# Design review: a minibinder against a FLYWCH-type domain-containing protein

The target was a FLYWCH-type domain-containing protein from Ditrysia.

Target sequence: MILLATYITLTRGTRLLLLNEYTYSKSGPIRAGGFRYSCSSVHKGCKAHVHVSRDDLILLAATEHNHEPTTYITLTRGTKLLLLNEYTYFKSGYVRAGGSRYSCSSVHKGCKAHLHISKEDVITLAVTEHCHPPSKYIRTKSGLYMKV

Starting binder: GEIEELIEEYEREMRQLFRGMREHFREGRESPEYEVDPENSMRHFENVPFNIVENFLRRLREILQ

Computed backbone of the complex, before any changes:
């Protein structure tokens, strides 16, 4: 099966590769004439990575992660959040051109990070510069999340 | 002392919450690109005081022991 890489674009123009709810940043060229993308959490010891051709075909995917994916999580109080790179976002509104806006859970602290997400759950805009450290969550046995 | 510093931090966090809520709704009203969902936003903001109070009480217990 041929797999095309999917990307999201940060406000500074840097692109992240999105695969199976994880993000990867370009870390260097490969001998085959494409690029290596290392998990965004490589600084925390994550060894996951992806090799992509010049034509944006996934050549290799080593997808064993030591952390949780980008996904929707539900808190024990019922609140649904989007988790991306250890930060959480809540659905704060609607994009006038279509889709939803998700604001950082810490928007009350002045954090300007936010996402725009299409009806197909595709991130169409990502402003991911945060002014605070990520919050920590644990997954309970019920599958619901609790902030610690 | 330690208790007064904790109370001041609690007060600071609550003031930040109210200012942040006002700014969130103001930005939504002024934005040409998106509009804020007031019900969902308030549901989110209702959980912030709960976390602030729990953190305050936990740290207060640590001081008093």
């Amino acid at each position: 099966m041929i797999l095309l890489a999917t990307y999201i674009t940060l406000t500074r123009g840097t692109r992240l590769l999105l695969l199976n709810e994880y993000t990867y940043s370009k870390s260097g060229p490969i001998r085959a004439g494409g690029f290596r993308y290392s998990c965004s959490s490589v600084h925390k010891g994550c060894k996951a990575h992806v090799h992509v051709s010049r034509d944006d075909l996934i050549l290799l995917a080593a997808t064993e992660h030591n952390h949780e994916p980008t996904t929707y999580i539900t808190l024990t109080r019922g609140t649904k959040l989007l988790l991306l790179n250890e930060y959480t976002y809540f659905k704060s509104g609607y994009v006038r051109a279509g889709g939803s806006r998700y604001s950082c859970s810490s928007v009350h602290k002045g954090c300007k990070a936010h996402l725009h997400i299409s009806k197909e759950d595709v991130i169409t805009l990502a402003v991911t510069e945060h002014c605070h450290p990520p919050s920590k969550y644990i997954r309970t046995k019920s599958g619901l999340y609790m902030k610690v | 002392g330690e208790i007064e510093e904790l109370i001041e931090e609690y007060e600071r966090e609550m003031r930040q919450l109210f200012r942040g809520m006002r700014e969130h709704f103001r930005e939504g009203r002024e934005s040409p690109e998106y509009e804020v969902d007031p019900e969902n936003s308030m549901r989110h903001f209702e959980n912030v005081p709960f976390n602030i109070v729990e953190n305050f009480l936990r740290r207060l217990r640590e001081i008093l022991q």

All structures and changes in binding were predicted by computation, and none was confirmed by measurement.

## 1. N47D/V53I

In the binder's second helix, N47 hydrogen-bonded to target T79, while V53 made no lasting contact. N47D/V53I was expected to raise affinity and became the parent sequence. D47 kept the hydrogen bond and added a salt bridge to target R77, and I53 stayed off the interface. The charge pair was the likelier cause, though neither edit was tried alone.

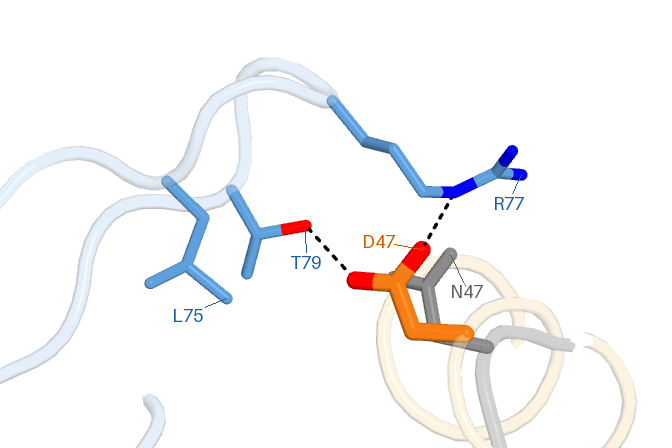
N47D beside target L75, R77 and T79, with the old side chain gray, the new one orange and target residues blue. Only one of the repeated predictions is pictured each time, with dashes for its possible hydrogen bonds; the text follows the consensus of the predictions, so the two can differ.

## 2. E35Y/H44V

Binder E35 paired backbones with target Y94 and formed a salt bridge with target R96; binder H44 lay against target F90 and S105. The edits did not appreciably change predicted binding and were not kept. Y35 packed against Y94 and R96 without the salt bridge, V44 touched only F90, and binder F45 reached target H108. New packing may have offset the lost polar contacts.

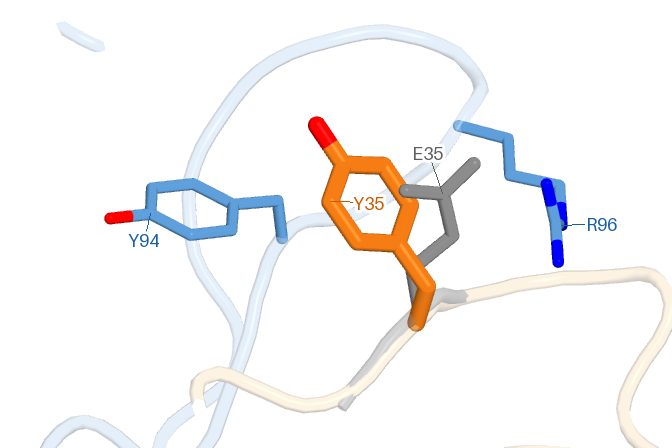
E35Y with target Y94 and R96.

## 3. E27V/E33Q/E35G/D37P

Binder E27 formed a salt bridge with target K112, while E33, E35 and D37 paired backbones with target R96, Y94 and S92, respectively. Against the parent sequence, predicted binding was far inferior, and the variant was dropped. No reliable complex emerged. Proline lacks an amide hydrogen and glycine favors strands poorly, so the backbone pairing may have failed.

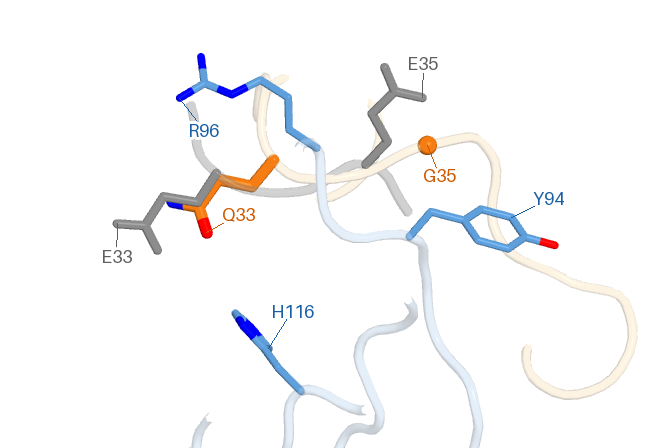
E33Q and E35G with target Y94, R96 and H116.

## 4. D37N/F50P

Binder D37 contacted target S92 and Y94, and F50 rested on target R77. D37N/F50P was expected to lower affinity sharply and was discarded. The binder could not be placed with confidence. A proline distorting the second helix seemed a likelier cause than the conservative edit at 37.

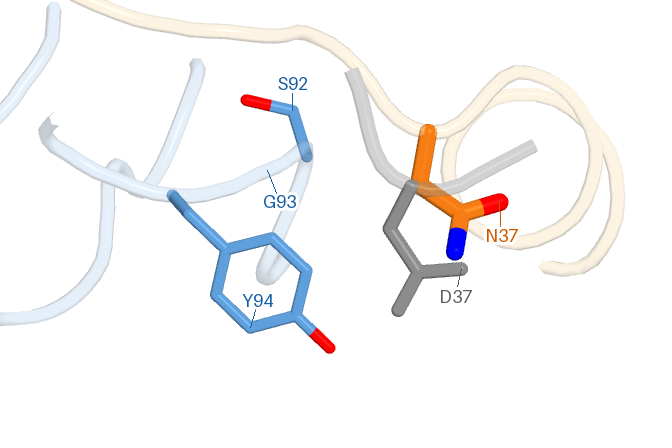
D37N with target S92, G93 and Y94.

## 5. Y34L/E35A/N40E/F45M

Binder Y34 lay on target R101, E35 on target Y94 and R96, and F45 on target V107; N40 bonded to the target's K91 backbone. Together the edits badly hurt predicted binding, and the parent sequence stood. The modelled pose was too uncertain to interpret, though removing two aromatic rings and a salt bridge plausibly cost too much at once.

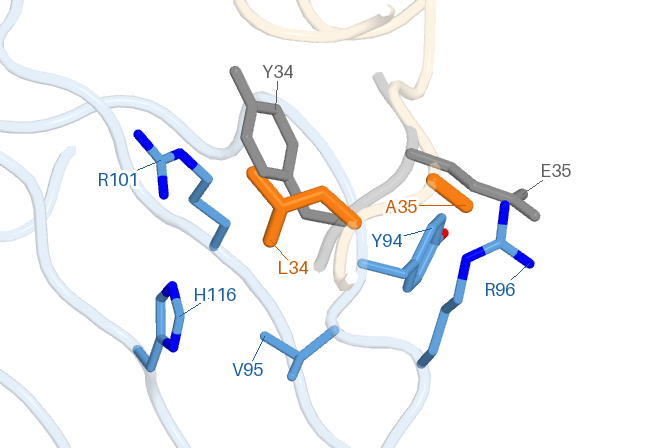
Y34L and E35A with target Y94, V95, R96 and R101.

## 6. H24F/E27R

In the binder's first helix, H24 only grazed target F90, S92, S103 and V107, and E27 paired with target K112. Predicted binding was superior, and this design became the parent sequence. F24 settled against F90, S92 and V107, while R27 put a positive charge near K112. Covering that largely hydrophobic patch probably outweighed the lost salt bridge.

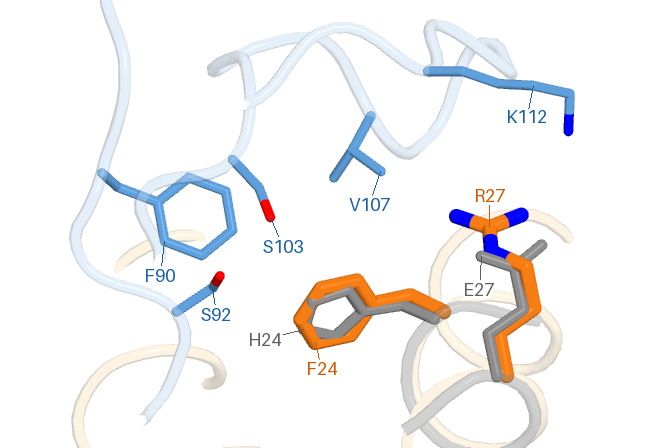
H24F and E27R with target F90, S92, V107 and K112.

## 7. F24Y/Y34Q

Binder F24 covered the patch around target F90, and Y34 lay along target R101. F24Y/Y34Q was expected to lower affinity and was not kept. Both replacements retained their packing and added hydrogen bonds, Y24 to the target's S92 backbone and Q34 to R101, but binder S31 and D37 lost contact with target R96 and Y94, respectively. Burying a hydroxyl or losing a ring may have cost more than the new bonds repaid.

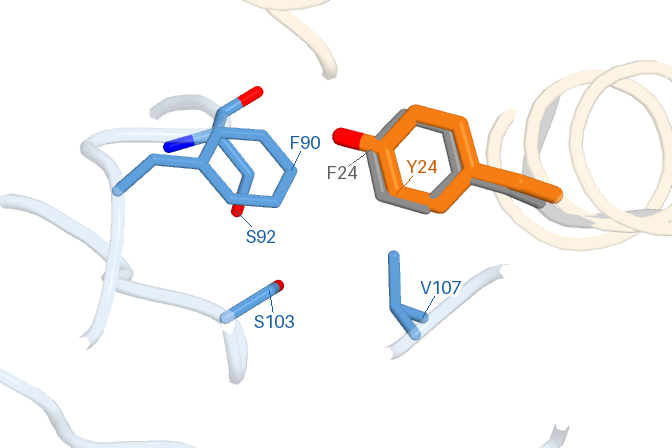
F24Y with target F90, S92, S103 and V107.

## 8. Q16R/F50L

Binder Q16 leaned on target K109, and F50 on target R77. This pair hurt predicted binding and was set aside. Both contacts persisted, and binder N51 and E54 gained polar links to R77, so the contacts did not explain the decline. Repulsion between R16 and K109 was one possibility.

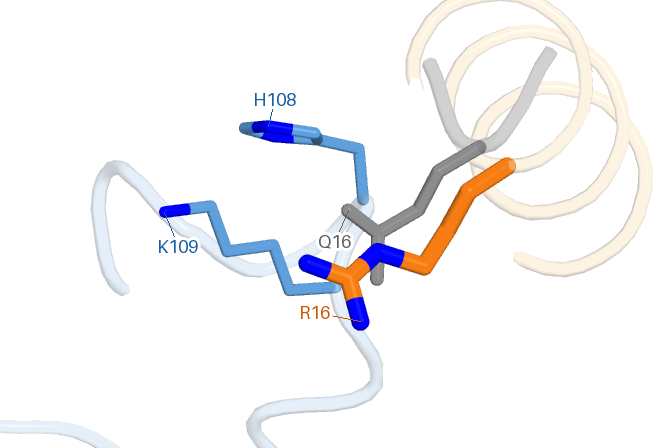
Q16R with target H108 and K109.

## 9. S41D/R43W

Binder S41 hydrogen-bonded to the target's S92 backbone, and R43 brushed target T79. Modelled binding was far inferior to that of the parent sequence, which stayed. Neither new residue held a contact, binder H44 left target S105, and nearby contacts rearranged. A carboxylate probably fitted poorly where the small hydroxyl had met the backbone, though the bulky tryptophan could have contributed.

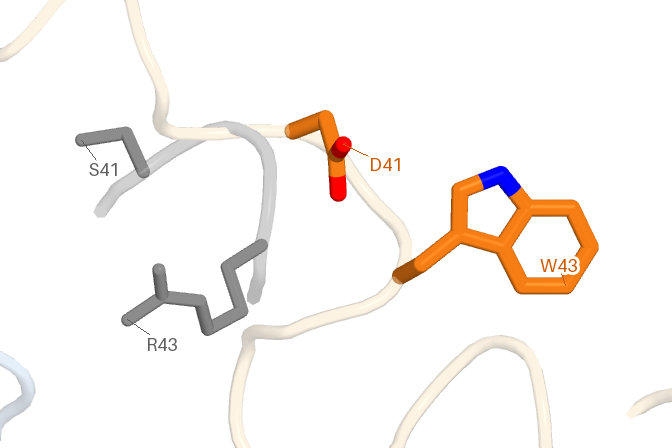
S41D and R43W, with the old binder laid onto the new pose and no target residue close enough to draw.

## 10. E33F/D37N

Binder loop residues E33 and D37 paired backbones with target R96 and S92, and D37 also contacted target Y94. E33F/D37N was expected to leave affinity about intact and was not adopted. Those contacts all survived, although binder N40 lost its bond to target K91. Backbone pairing apparently tolerated these side chains, which pointed further toward F50P as the problem in design 4.

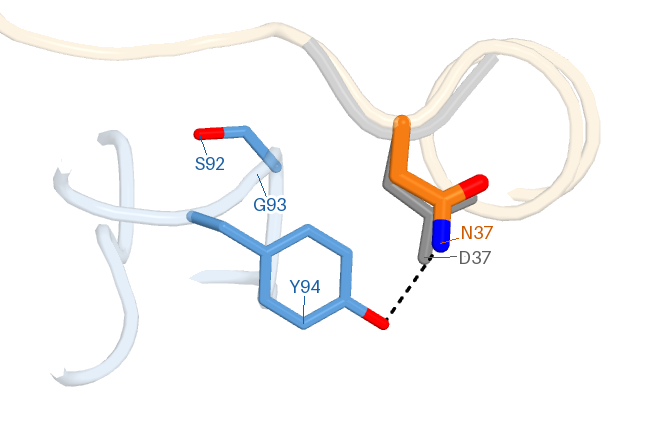
D37N with target S92, G93 and Y94.

## 11. S31P/S41M

Binder S31 bonded through its backbone to target R96, and S41 bonded to target S92. The edits hurt predicted binding and were dropped. P31 scarcely reached R96. M41 lay against target F90 and S92, while binder F24 lost its packing, suggesting that methionine had crowded it out. New contacts from binder N55 and R58 to target V148 did not make up the difference.

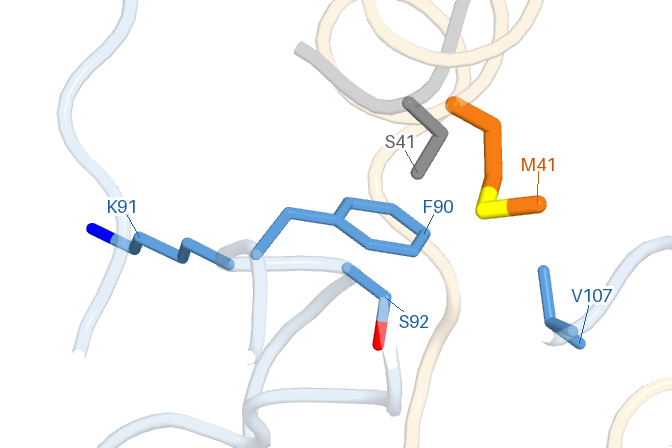
S41M with target F90, K91, S92 and V107.

## 12. L17H/F24L

Binder L17 sat against target H108, and F24 against target F90, S92 and V107. Compared with the parent sequence, the variant was far inferior in predicted binding and was rejected. H17 hardly met H108, L24 reached only V107, and binder S31 lost its bond to target R96. The first helix seemed to need fuller hydrophobic contact.

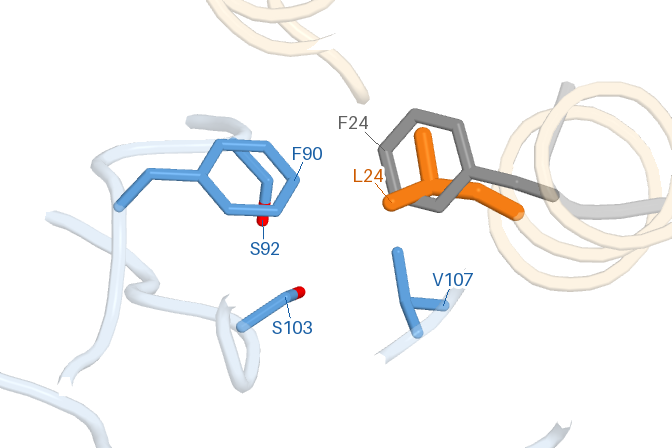
F24L with target F90, S92, S103 and V107.

## 13. G20A/F45N

Binder G20 skimmed target H108, and F45 covered target V107. G20A/F45N was expected to lower affinity greatly and was not kept. A20 gained packing against H108, as did binder R27 against target K112, but N45 nearly lost V107. Replacing a large nonpolar ring with a short amide was the likelier cause.

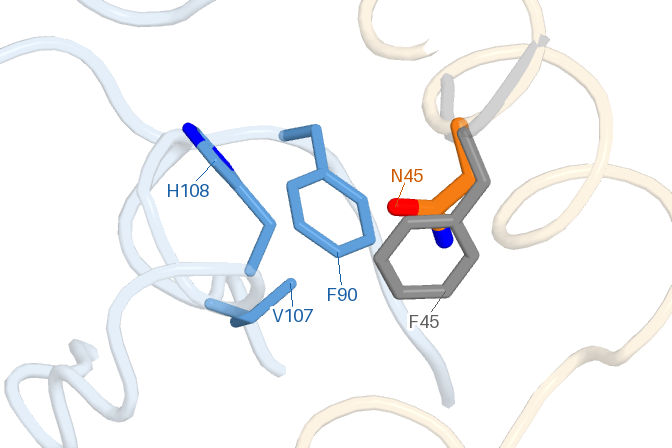
F45N with target F90, V107 and H108.

## 14. L17M/S31R/D37F/F45K

Binder L17 touched target H108, S31 target R96, D37 target S92 and Y94, and F45 target V107. The combination severely hurt predicted binding and was discarded. No dependable pose remained. Lysine beside a hydrophobic surface was a plausible liability, but the four effects could not be separated.

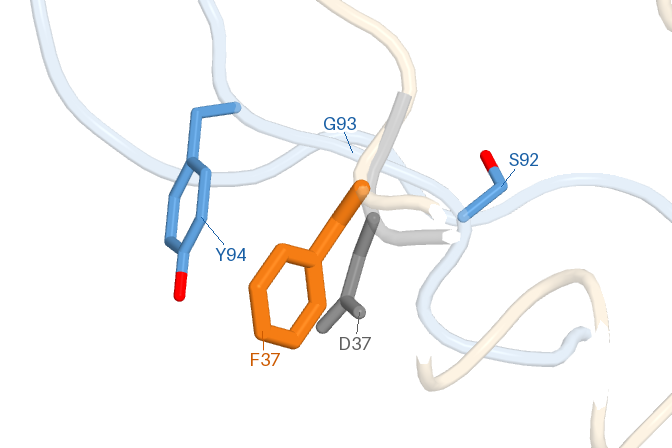
D37F with target S92, G93 and Y94.

## 15. E35Y/F50K

Binder E35 paired backbones with target Y94, and F50 lay on target R77. Predicted binding was essentially indistinguishable from that of the parent sequence, which was retained. Y35 added packing against target Y94 and R96. K50 still touched R77 despite their like charges, but binder D47 lost its salt bridge there. Gains and losses may have cancelled.

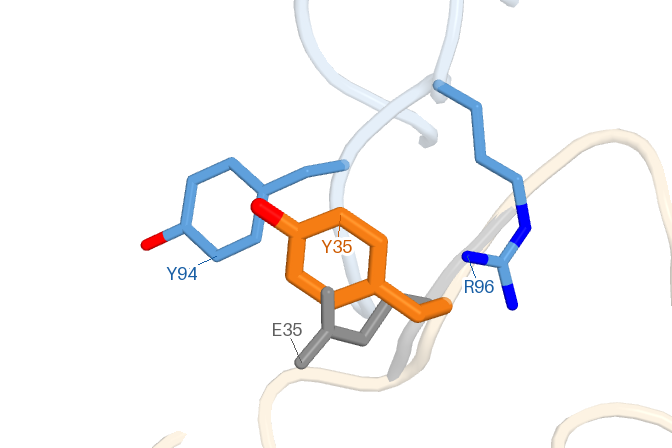
E35Y with target Y94 and R96.

## 16. P32V/D37N/N40V/D47E

Binder P32 bonded to target R96, D37 to target S92 and Y94, N40 to target K91, and D47 to target R77 and T79. The edits were expected to lower affinity and were dropped. E47 kept both partners, but V32 and V40 lost their hydrogen bonds and N37 held only S92. Thinning these polar contacts probably accounted for the decline.

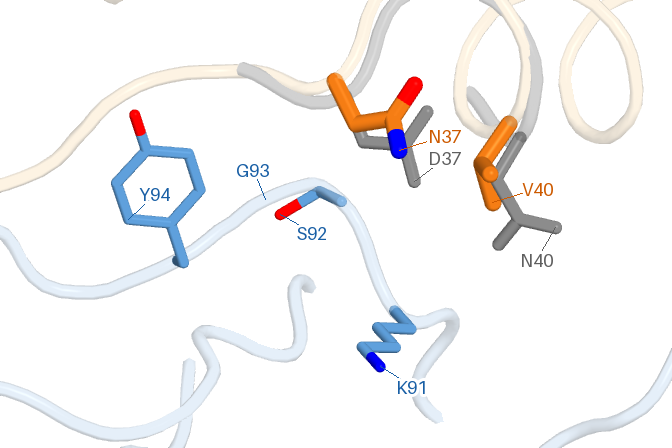
D37N and N40V with target K91, S92, G93 and Y94.

## 17. Y34N/F50Q

Binder Y34 and F50 rested on target R101 and R77, respectively. Exchanging them for amides greatly hurt predicted binding, so the parent sequence stood. No trustworthy complex was obtained. Because position 50 had accepted lysine and every design replacing Y34 had declined, losing the tyrosine was the stronger suspect.

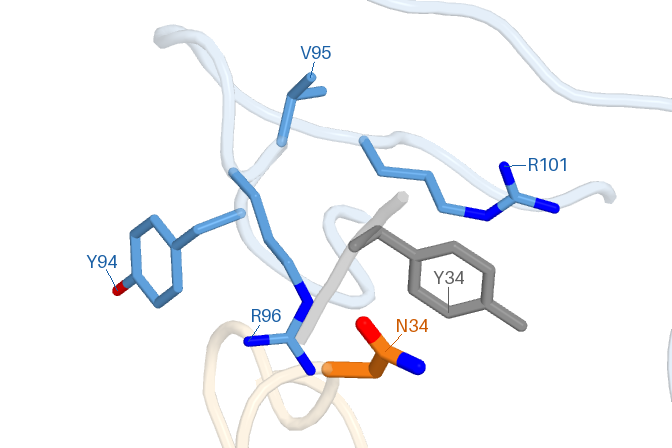
Y34N, laid onto the earlier design's pose, with target Y94, V95, R96 and R101.

## 18. P32G/P49F/F50L/N51D

Binder P32 bonded through its backbone to target R96, P49 had no stable contact, F50 lay on target R77, and N51 grazed target K147. Predicted binding was superior to that of the parent sequence, and the edits were kept. G32 and L50 preserved their contacts, and F49 made none. Binder D51 and E54 formed salt bridges with R77, replacing the one from D47. This acidic cluster may have driven the gain, although removing two prolines could also have eased the backbone.

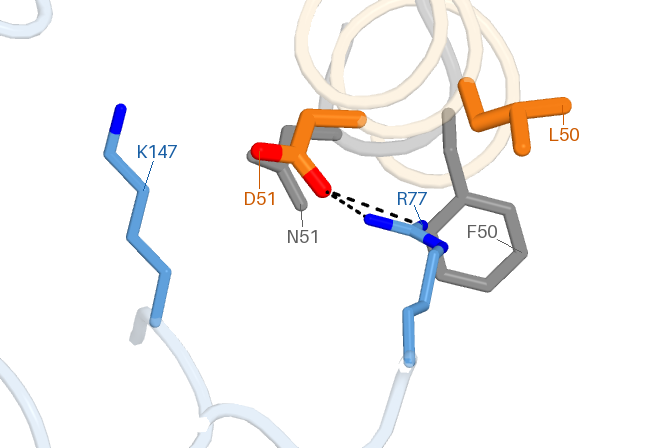
N51D and F50L with target R77 and K147.

## What the target wanted from a binder

Design 18 was the best overall, carrying H24F/E27R/P32G/N47D/P49F/F50L/N51D/V53I. Its predicted binding was far better than the starting binder's, and its interface was modelled with confidence.

Final binder: GEIEELIEEYEREMRQLFRGMREFFRRGRESGEYEVDPENSMRHFEDVFLDIIENFLRRLREILQ

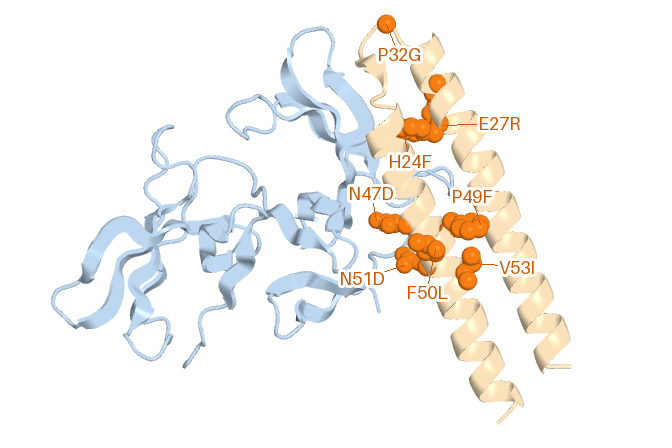
The final complex, with the target pale blue, the binder pale orange and side chains that differ from the start as orange spheres.

The predictions favored backbone pairing of binder positions 33, 35 and 37 with target R96, Y94 and S92. These positions accepted some side-chain changes, such as F33, Y35 and N37, whereas the aromatic Y34 against target R101 appeared worth preserving.

They also favored hydrophobic cover from binder F24 and F45 over the target's F90 and V107 patch, and from binder L17 against target H108. Nearby, the best designs kept binder N40 and the small S41 hydrogen-bonded to the target backbone. Acidic residues at binder positions 47, 51 and 54 suited the area around target R77 and T79, while position 50 accepted several side chains able to lie along R77.

Designs fared worse in prediction with proline at binder positions 37 or 50, a charged or bulky residue at 41, polar residues at 17 or 45, arginine at 16, or replacements for F24 or Y34. Every design combined edits, so these single-position preferences remained inferences.